# Tuning a minibinder against a Chloroflexota HTH domain-containing protein

The target is an HTH domain-containing protein from Chloroflexota.

Target sequence: MFGNKQRKQERLQEIAEVLQQHEAISQAALARQLQMNRATLHKDLADLEKAGILLAEDDAGRLSLFSWRRRR

Starting binder: SFEEEIDRRIIEAIREAASGKKRPSKKRLRNAITEELRRILKDPKAKDYRSLIAESIELLKSGGEASGVFEIDGKPLRNLAQ

Backbone model:
Amino acid sequence: MFGNKQRKQERLQEIAEVLQQHEAISQAALARQLQMNRATLHKDLADLEKAGILLAEDDAGRLSLFSWRRRR
Amino acid sequence: SFEEEIDRRIIEAIREAASGKKRPSKKRLRNAITEELRRILKDPKAKDYRSLIAESIELLKSGGEASGVFEIDGKPLRNLAQ
Repeated sequence: MFGNKQRKQERLQEIAEVLQQHEAISQAALARQLQMNRATLHKDLADLEKAGILLAEDDAGRLSLFSWRRRR
Repeated sequence: SFEEEIDRRIIEAIREAASGKKRPSKKRLRNAITEELRRILKDPKAKDYRSLIAESIELLKSGGEASGVFEIDGKPLRNLAQ
């Protein structure tokens, strides 16, 4: 059963936190670490991108967070 | 301010590089940012920023793409975590 909006927000936050901990991680490994259904993870990654999180992907299909910040 | 203009131009270069059907590679993103920074260097308004911009280009070329140097508006879950 899919959770409510609060549970989805918590899940998205967990995904982002795991992505921050890895230089690169496959979607399969990410789903295992989060104990998530692969299809749900796929939709959640798209929701992260819609929220403005930039995801990069290497030739092996591994995901990374990409960030750009100019120093003040 | 010109600093805000630099940020806007870099964000737009990133969005353009990321506009395809597939997620971009880190290399593609680094190249897009580097090219836009080089264009900014030609702007007379960049006079006071040339050292900072040159350092950013060198870091991008050395593979310092993610770790603590560069950040986009996209802090994880910013819009969802409030």

Every structure and outcome here is a computed prediction, with no experiment to confirm it.

## Trial 1

The binder mutation is Pro24 to Gly, in a loop whose backbone hydrogen bonds to the backbone of target Glu57. This variant is predicted to bind far worse, and the starting design remains the parent. No reliable complex emerges. Glycine can form the same bond, so proline's rigidity is probably what holds the loop in place.

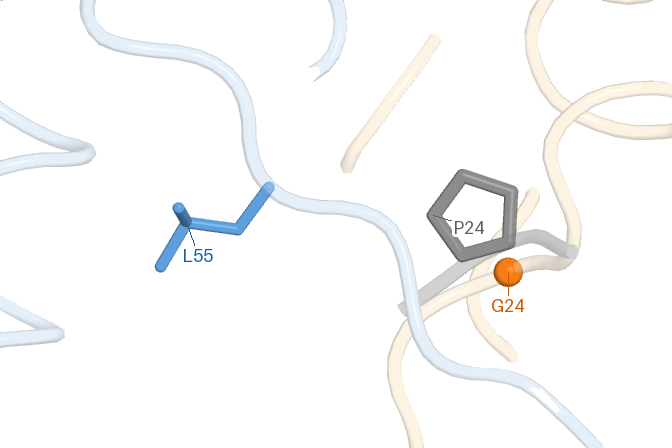
Pro24 to Gly near target Leu55, with the old side chain gray, the new one orange and target residues blue. Throughout, dashed lines are the polar contacts of just the one model drawn; some don't hold up in repeat predictions, and the text doesn't count them.

## Trial 2

Binder Glu71, salt-bridged to target Arg69, goes to Asp, and Leu77, resting on target Leu12 and Gln13, goes to His. The pair badly underperforms the parent in the prediction and is dropped. The binder no longer docks convincingly. Either a shorter acid or the loss of a hydrophobic contact could be responsible.

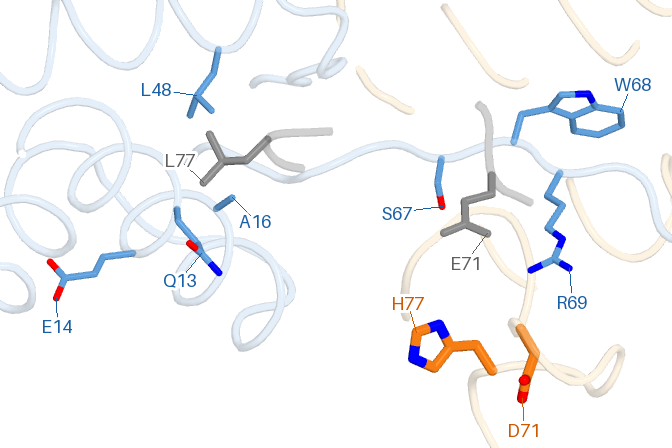
Leu77 to His and Glu71 to Asp on the parent's pose, near target Gln13, Ala16 and Arg69.

## Trial 3

Pro76 to Glu changes a binder loop residue that only grazes target Ala16, Gln20 and Ile53. It appears neutral for modelled binding, so the parent stays. The glutamate finds no lasting partner, which suggests a peripheral position.

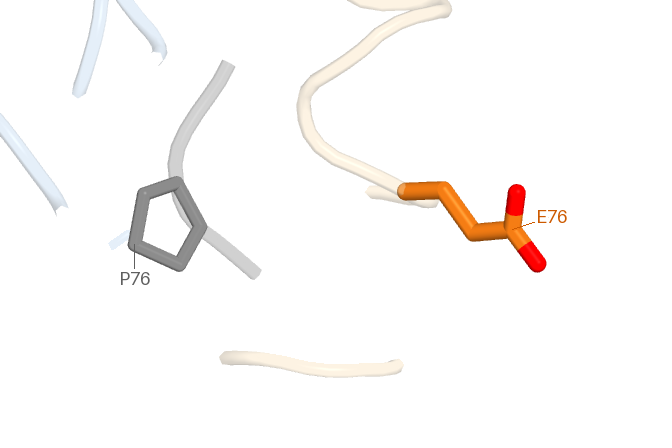
Pro76 to Glu, with the parent laid onto the new pose and no target residue close enough to draw.

## Trial 4

The binder takes Glu3 to Asp in helix 1 and Leu37 to Tyr in helix 2. Glu3 forms a salt bridge with target Arg70, while Leu37 lies against target Trp68. The predicted outcome is a gain, and this becomes the parent.

Asp3 pairs with both target Arg70 and Arg72 and adds a hydrogen bond to Arg70 involving backbone. Tyr37 keeps the Trp68 packing, hydrogen bonds to it and also leans on Arg70. Binder Asp7 now reaches Arg72 as well. Acids and a polar aromatic plausibly suit this arginine-rich tail, though the credit cannot be divided.

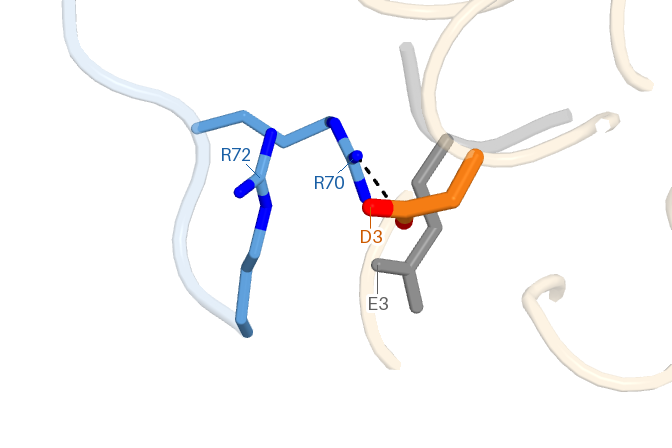
Glu3 to Asp beside target Arg70 and Arg72.

## Trial 5

Binder Phe70, now against target Phe66, Ser67 and Trp68, goes to Tyr, and Leu77, skimming target Gln13 and Ala16, goes to Gln. Together they preserve predicted binding, and the parent is kept. Tyr70 only brushes target Ser67, and Gln77 has no consistent contact. The contacts do not explain why losing that packing costs nothing.

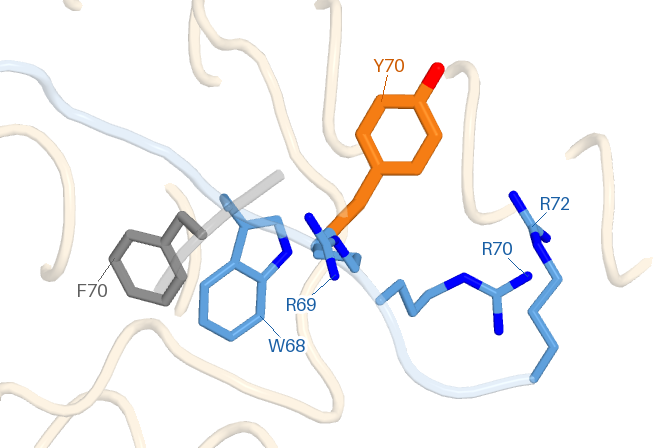
Phe70 to Tyr, with the parent laid onto the new pose, near target Trp68, Arg69 and Arg70.

## Trial 6

Next are Arg23 to Ser and Leu29 to Gln. Binder Arg23 bridges to target Glu49 and Glu57 and lies along Leu55 and Leu63, while Leu29 in helix 2 covers target Leu54 and Phe66. The variant is computed to bind far worse and is discarded. It has no trustworthy docked structure, probably because it gives up charge pairing and hydrophobic cover at once.

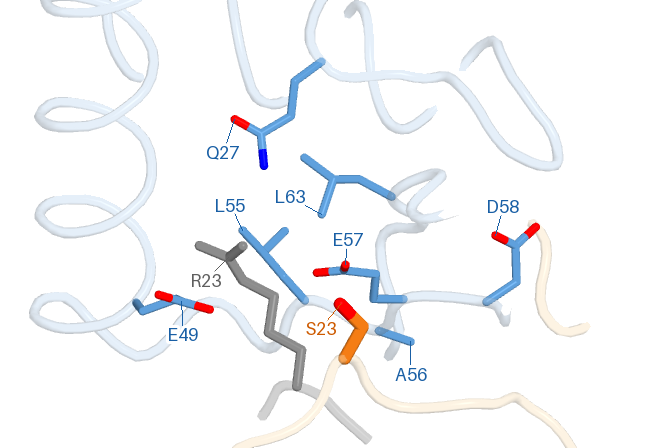
Arg23 to Ser on the parent's pose, near target Glu49, Leu55, Glu57 and Leu63.

## Trial 7

The binder mutations are Leu29 to Ile, Glu55 to Val and Leu60 to Arg. Leu29 sits on target Leu54 and Phe66; in helix 3, Glu55 grazes target Arg71 and Leu60 meets Trp68. The set falls far short of the parent in modelled binding and is not kept.

The binder shifts position. Ile29 retains its partners, but Val55 and Arg60 have no stable ones, and binder Leu59 leaves target Trp68. Removing an acid and adding a base near the target's arginines is a likely problem.

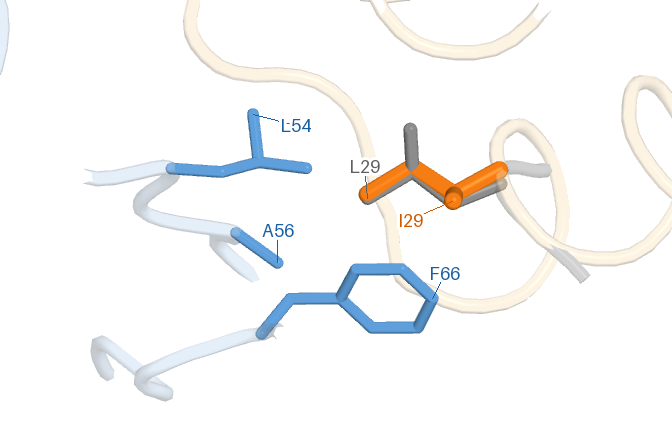
Leu29 to Ile beside target Leu54, Ala56 and Phe66.

## Trial 8

Arg23 to Val, on its own, replaces the binder residue that pairs with target Glu49 and Glu57. It appears to compromise predicted binding severely, so the parent stands. Valine still contacts target Leu55, Ala56, Glu57 and Leu63, but forms neither salt bridge. Hydrophobic contact alone seems insufficient here.

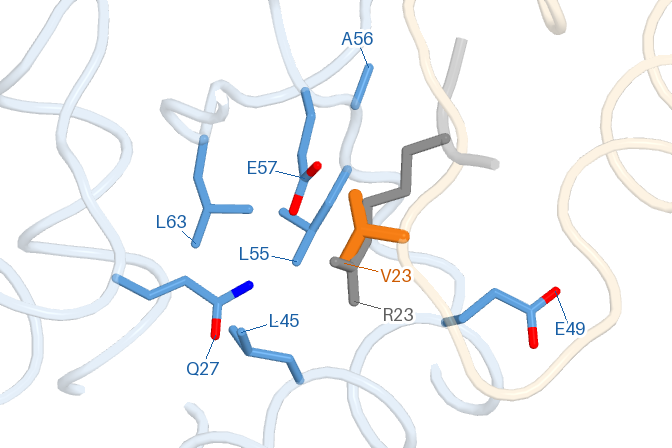
Arg23 to Val among target Glu49, Leu55, Glu57 and Leu63.

## Trial 9

Binder Arg23, between those same target glutamates, goes to Tyr, along with Asp73 to Tyr at a loop position with no regular partner. The computed result is a loss, and neither is retained. Tyr23 packs against target Glu49, Leu55, Ala56 and Leu63, and Tyr73 reaches target Gln9. The extra bulk apparently cannot replace the salt bridges.

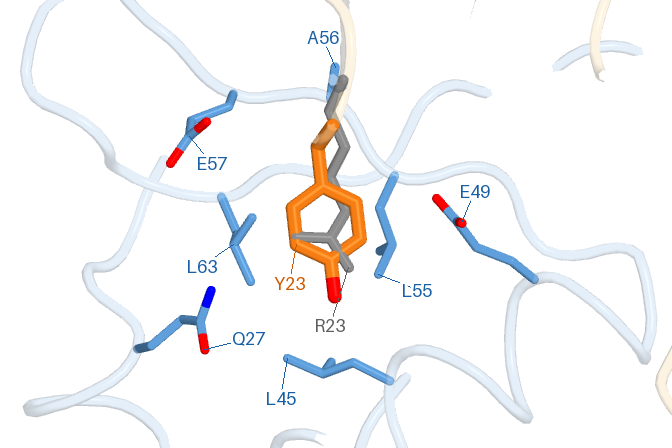
Arg23 to Tyr among target Glu49, Leu55, Ala56 and Leu63.

## Trial 10

Ser56 to Asp changes a binder helix 3 residue touching target Trp68. The mutation tightens predicted binding and joins the parent.

Asp56 keeps the Trp68 contact, forms a salt bridge with target Arg71 and hydrogen bonds to its backbone. Elsewhere, binder Ile72 settles against target Gln13, Leu48 and Ile53. This single mutation is good evidence that the basic tail rewards a well-placed acid.

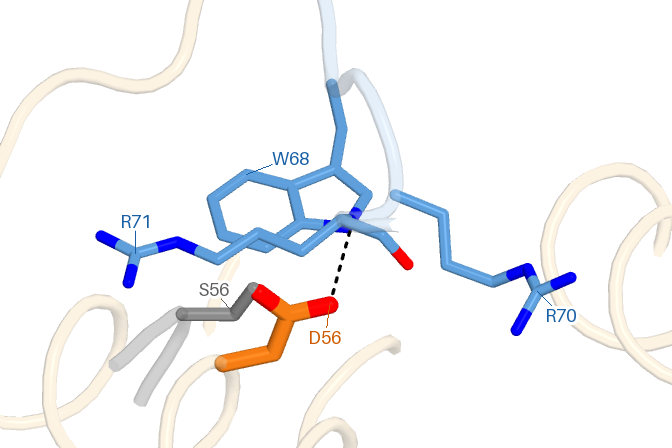
Ser56 to Asp beside target Trp68, Arg70 and Arg71.

## Trial 11

Leu59 to Ile alters another binder helix 3 contact with target Trp68. The variant is predicted to bind no differently, and the parent is unchanged. Ile59 still touches Trp68 and adds target Arg71, so either aliphatic shape seems to fit.

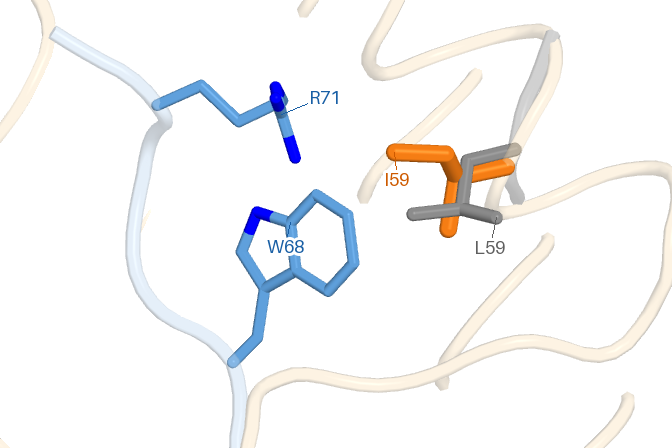
Leu59 to Ile beside target Trp68 and Arg71.

## Trial 12

Ala66 to Phe enlarges a binder loop residue that touches target Trp68 and shares a backbone hydrogen bond with target Arg69. It underperforms the parent in the prediction and is set aside.

Phe66 on the binder contacts target Trp68 and Arg71, but the backbone bond disappears. So do binder Asp56's hydrogen bond to Arg71 and Leu59's contact with Trp68. The ring probably crowds a snug site.

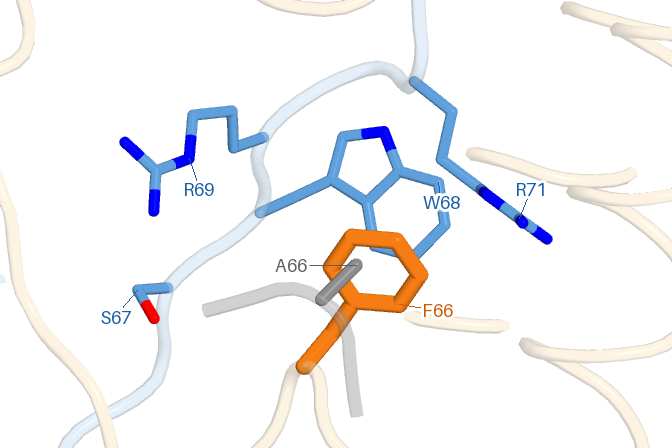
Ala66 to Phe beside target Trp68, Arg69 and Arg71.

## Trial 13

Binder Arg23, still paired with target Glu49 and Glu57, goes to Lys, and Ile33 in helix 2, on target Phe66 and Trp68, goes to Thr. The pair appears to weaken modelled binding and is dropped.

Lys23 is positive yet makes neither salt bridge, suggesting that arginine's reach and broad guanidinium group matter. Thr33 also loses target Phe66, so both may contribute.

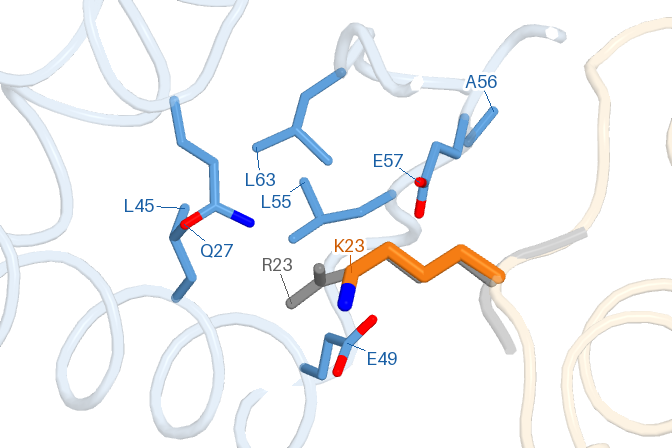
Arg23 to Lys among target Glu49, Leu55, Glu57 and Leu63.

## Trial 14

The binder receives Asp7 to Glu, Asp56 to Ser and Phe70 to Gln. Asp7 pairs with target Arg70 and Arg72, Asp56 with target Arg71, and Phe70 lies across target Gln20, Ile53 and Leu65 through Ser67. The predicted result is a loss, leaving the parent in place.

Glu7 contacts target Trp68 instead of the arginines, Ser56 merely grazes Arg71, and Gln70 has no firm contact. Binder Tyr37 also lets go of Trp68. Undoing trial 10 probably explains some of the decline.

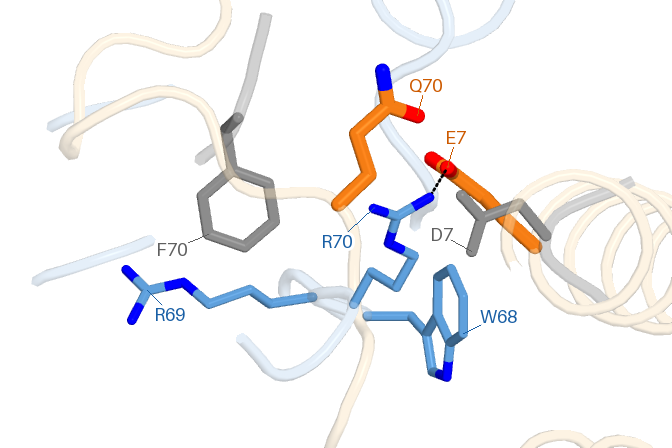
Phe70 to Gln and Asp7 to Glu, with the parent laid onto the new pose, near target Trp68, Arg69 and Arg70.

## Trial 15

The mutations are Tyr37 to Leu, Ser67 to Ala and Pro76 to Arg. Binder Tyr37 engages target Trp68 and Arg70, binder Ser67 brushes target Ser67 and Arg69, and Pro76 skims target Gln13. Together they greatly loosen predicted binding and are discarded.

No credible complex forms. Losing tyrosine's hydrogen bond may matter, but the starting design docks with Leu37, so the loop mutations are suspects too.

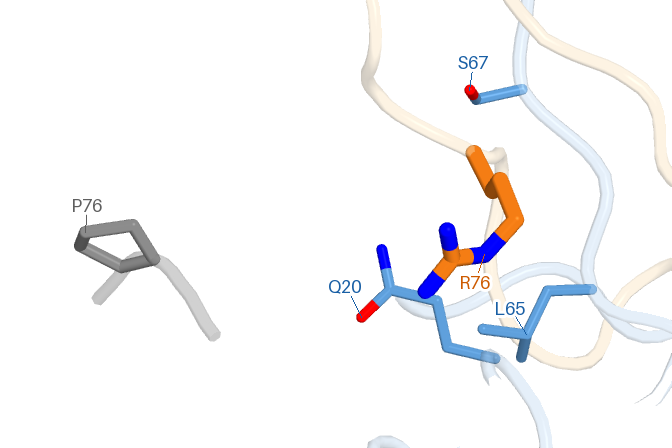
Pro76 to Arg on the parent's pose, near target Gln20, Leu65 and Ser67.

## Trial 16

This variant combines Ile11 to Ala, Leu59 to Ile and Ser67 to Pro. Binder Ile11 in helix 1 has no regular target partner, Leu59 touches target Trp68, and the binder's Ser67 grazes target Ser67 and Arg69. It is predicted to bind better and becomes the parent.

Contacts at these positions hardly change, although binder Glu55 now packs against target Arg71. Ile59 alone is neutral in trial 11. Proline may stiffen the loop, but the contacts give no clear explanation.

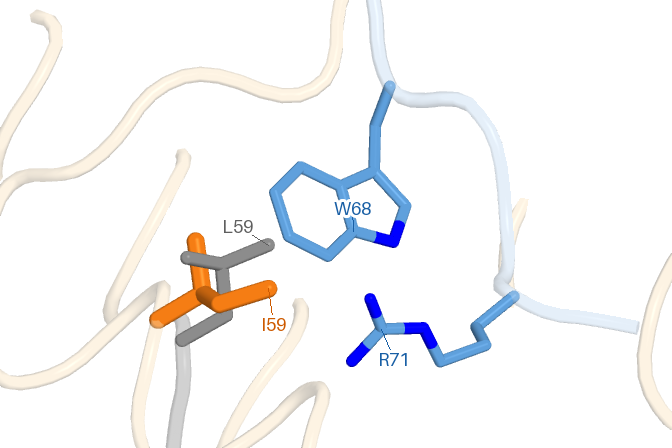
Leu59 to Ile beside target Trp68 and Arg71.

## Trial 17

In binder helix 2, Lys26 goes to Arg and Leu29 to Ile. Lys26 lightly touches target Glu23, Ala56 and Ser64 through Phe66, while Leu29 covers target Leu54 and Phe66. The variant matches the parent in computed binding and is not adopted.

Arg26 hydrogen bonds to target Ser64 and the Leu65 backbone and rests on Phe66, with no net benefit. Ile29 keeps its partners, which hints that the helix 3 mutations are the trouble in trial 7.

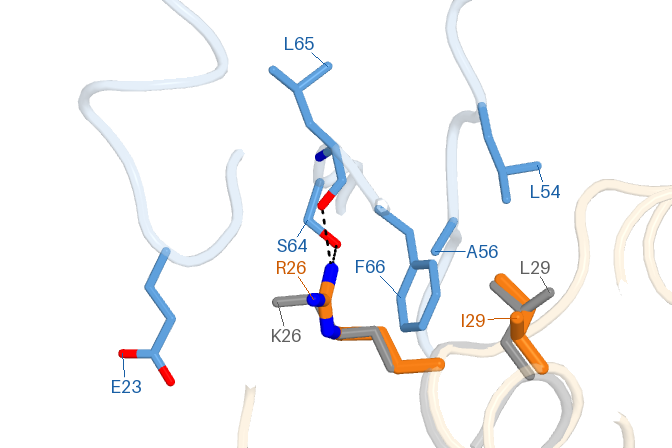
Lys26 to Arg and Leu29 to Ile near target Leu54, Ser64, Leu65 and Phe66.

## Trial 18

Glu71 to Ile changes a binder loop residue that now only skims target Ala51, Gly52 and Ile53. It appears to reduce predicted binding, so the parent stays.

Ile71 is just as peripheral, but binder Asp73 loses its backbone hydrogen bond to target Ala51, and Ile72 leaves target Gln13. The effect is probably indirect, through loop shape.

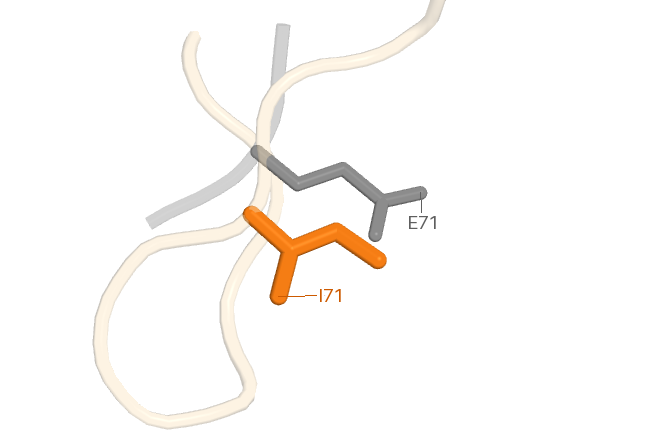
Glu71 to Ile, with no target residue close enough to draw.

## Trial 19

The binder takes Leu60 to Val, Pro67 to Ile and Arg78 to Ile. Leu60 meets target Trp68, Pro67 brushes target Ser67 and Arg69, and Arg78 packs against target Gln13 with a hydrogen bond involving backbone. The modelled outcome is a large loss, and none is kept.

Val60 still touches Trp68 and Ile67 stays marginal, while Ile78 trades Gln13 for target Ala16 and Gln20. Binder Glu55 loses its salt bridge to target Arg71, and Leu52 leaves Arg72. A disturbed hold on the tail may be responsible, but no single mutation can be blamed.

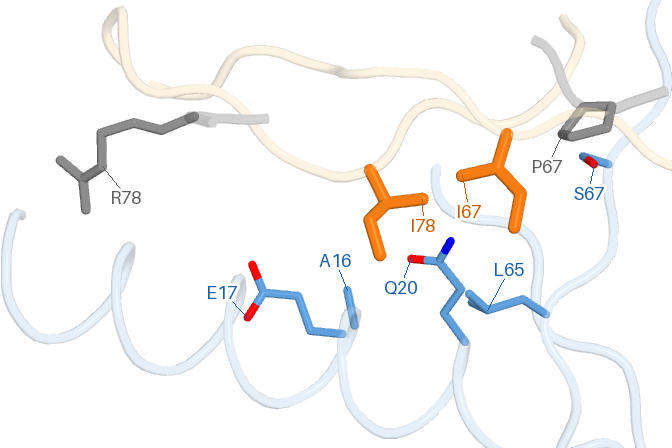
Arg78 to Ile and Pro67 to Ile, with the parent laid onto the new pose, near target Ala16, Gln20 and Ser67.

## What the target wants

The best design comes from trial 16 and carries Glu3 to Asp, Ile11 to Ala, Leu37 to Tyr, Ser56 to Asp, Leu59 to Ile and Ser67 to Pro. It is predicted to bind far better than the start, with a confidently modelled interface.

Final binder: SFDEEIDRRIAEAIREAASGKKRPSKKRLRNAITEEYRRILKDPKAKDYRSLIAEDIEILKSGGEAPGVFEIDGKPLRNLAQ

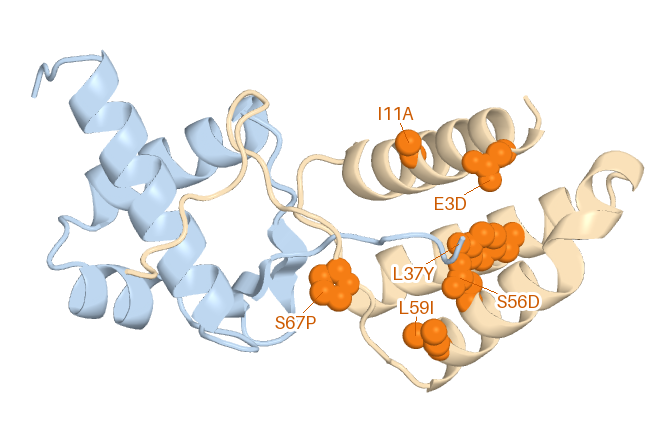
The final complex, with the target pale blue, the binder pale orange and mutated side chains as orange spheres.

The predictions favor acids facing target Arg70, Arg71 and Arg72, supplied by binder Asp3, Asp7, Glu55 and Asp56. Asp56 has the cleanest support. Around target Trp68 they favor close packing from binder Ile33, Tyr37, Ile59, Leu60 and a small Ala66, with Tyr37 adding a hydrogen bond.

Target Glu49 and Glu57 call for Arg at binder position 23, next to a rigid Pro24. Target Leu54 and Phe66 suit Leu or Ile at binder position 29. In the final model, binder Phe70 and Ile72 cover the hydrophobic surface around target Ile53.

The predictions argue against replacing binder Arg23, putting Gly at 24, adding bulk at 66 or placing Ile at 71. Less directly, they also discourage making helix 3 more positive. Extra contacts alone do not ensure a predicted gain, particularly when they displace existing salt bridges or backbone hydrogen bonds.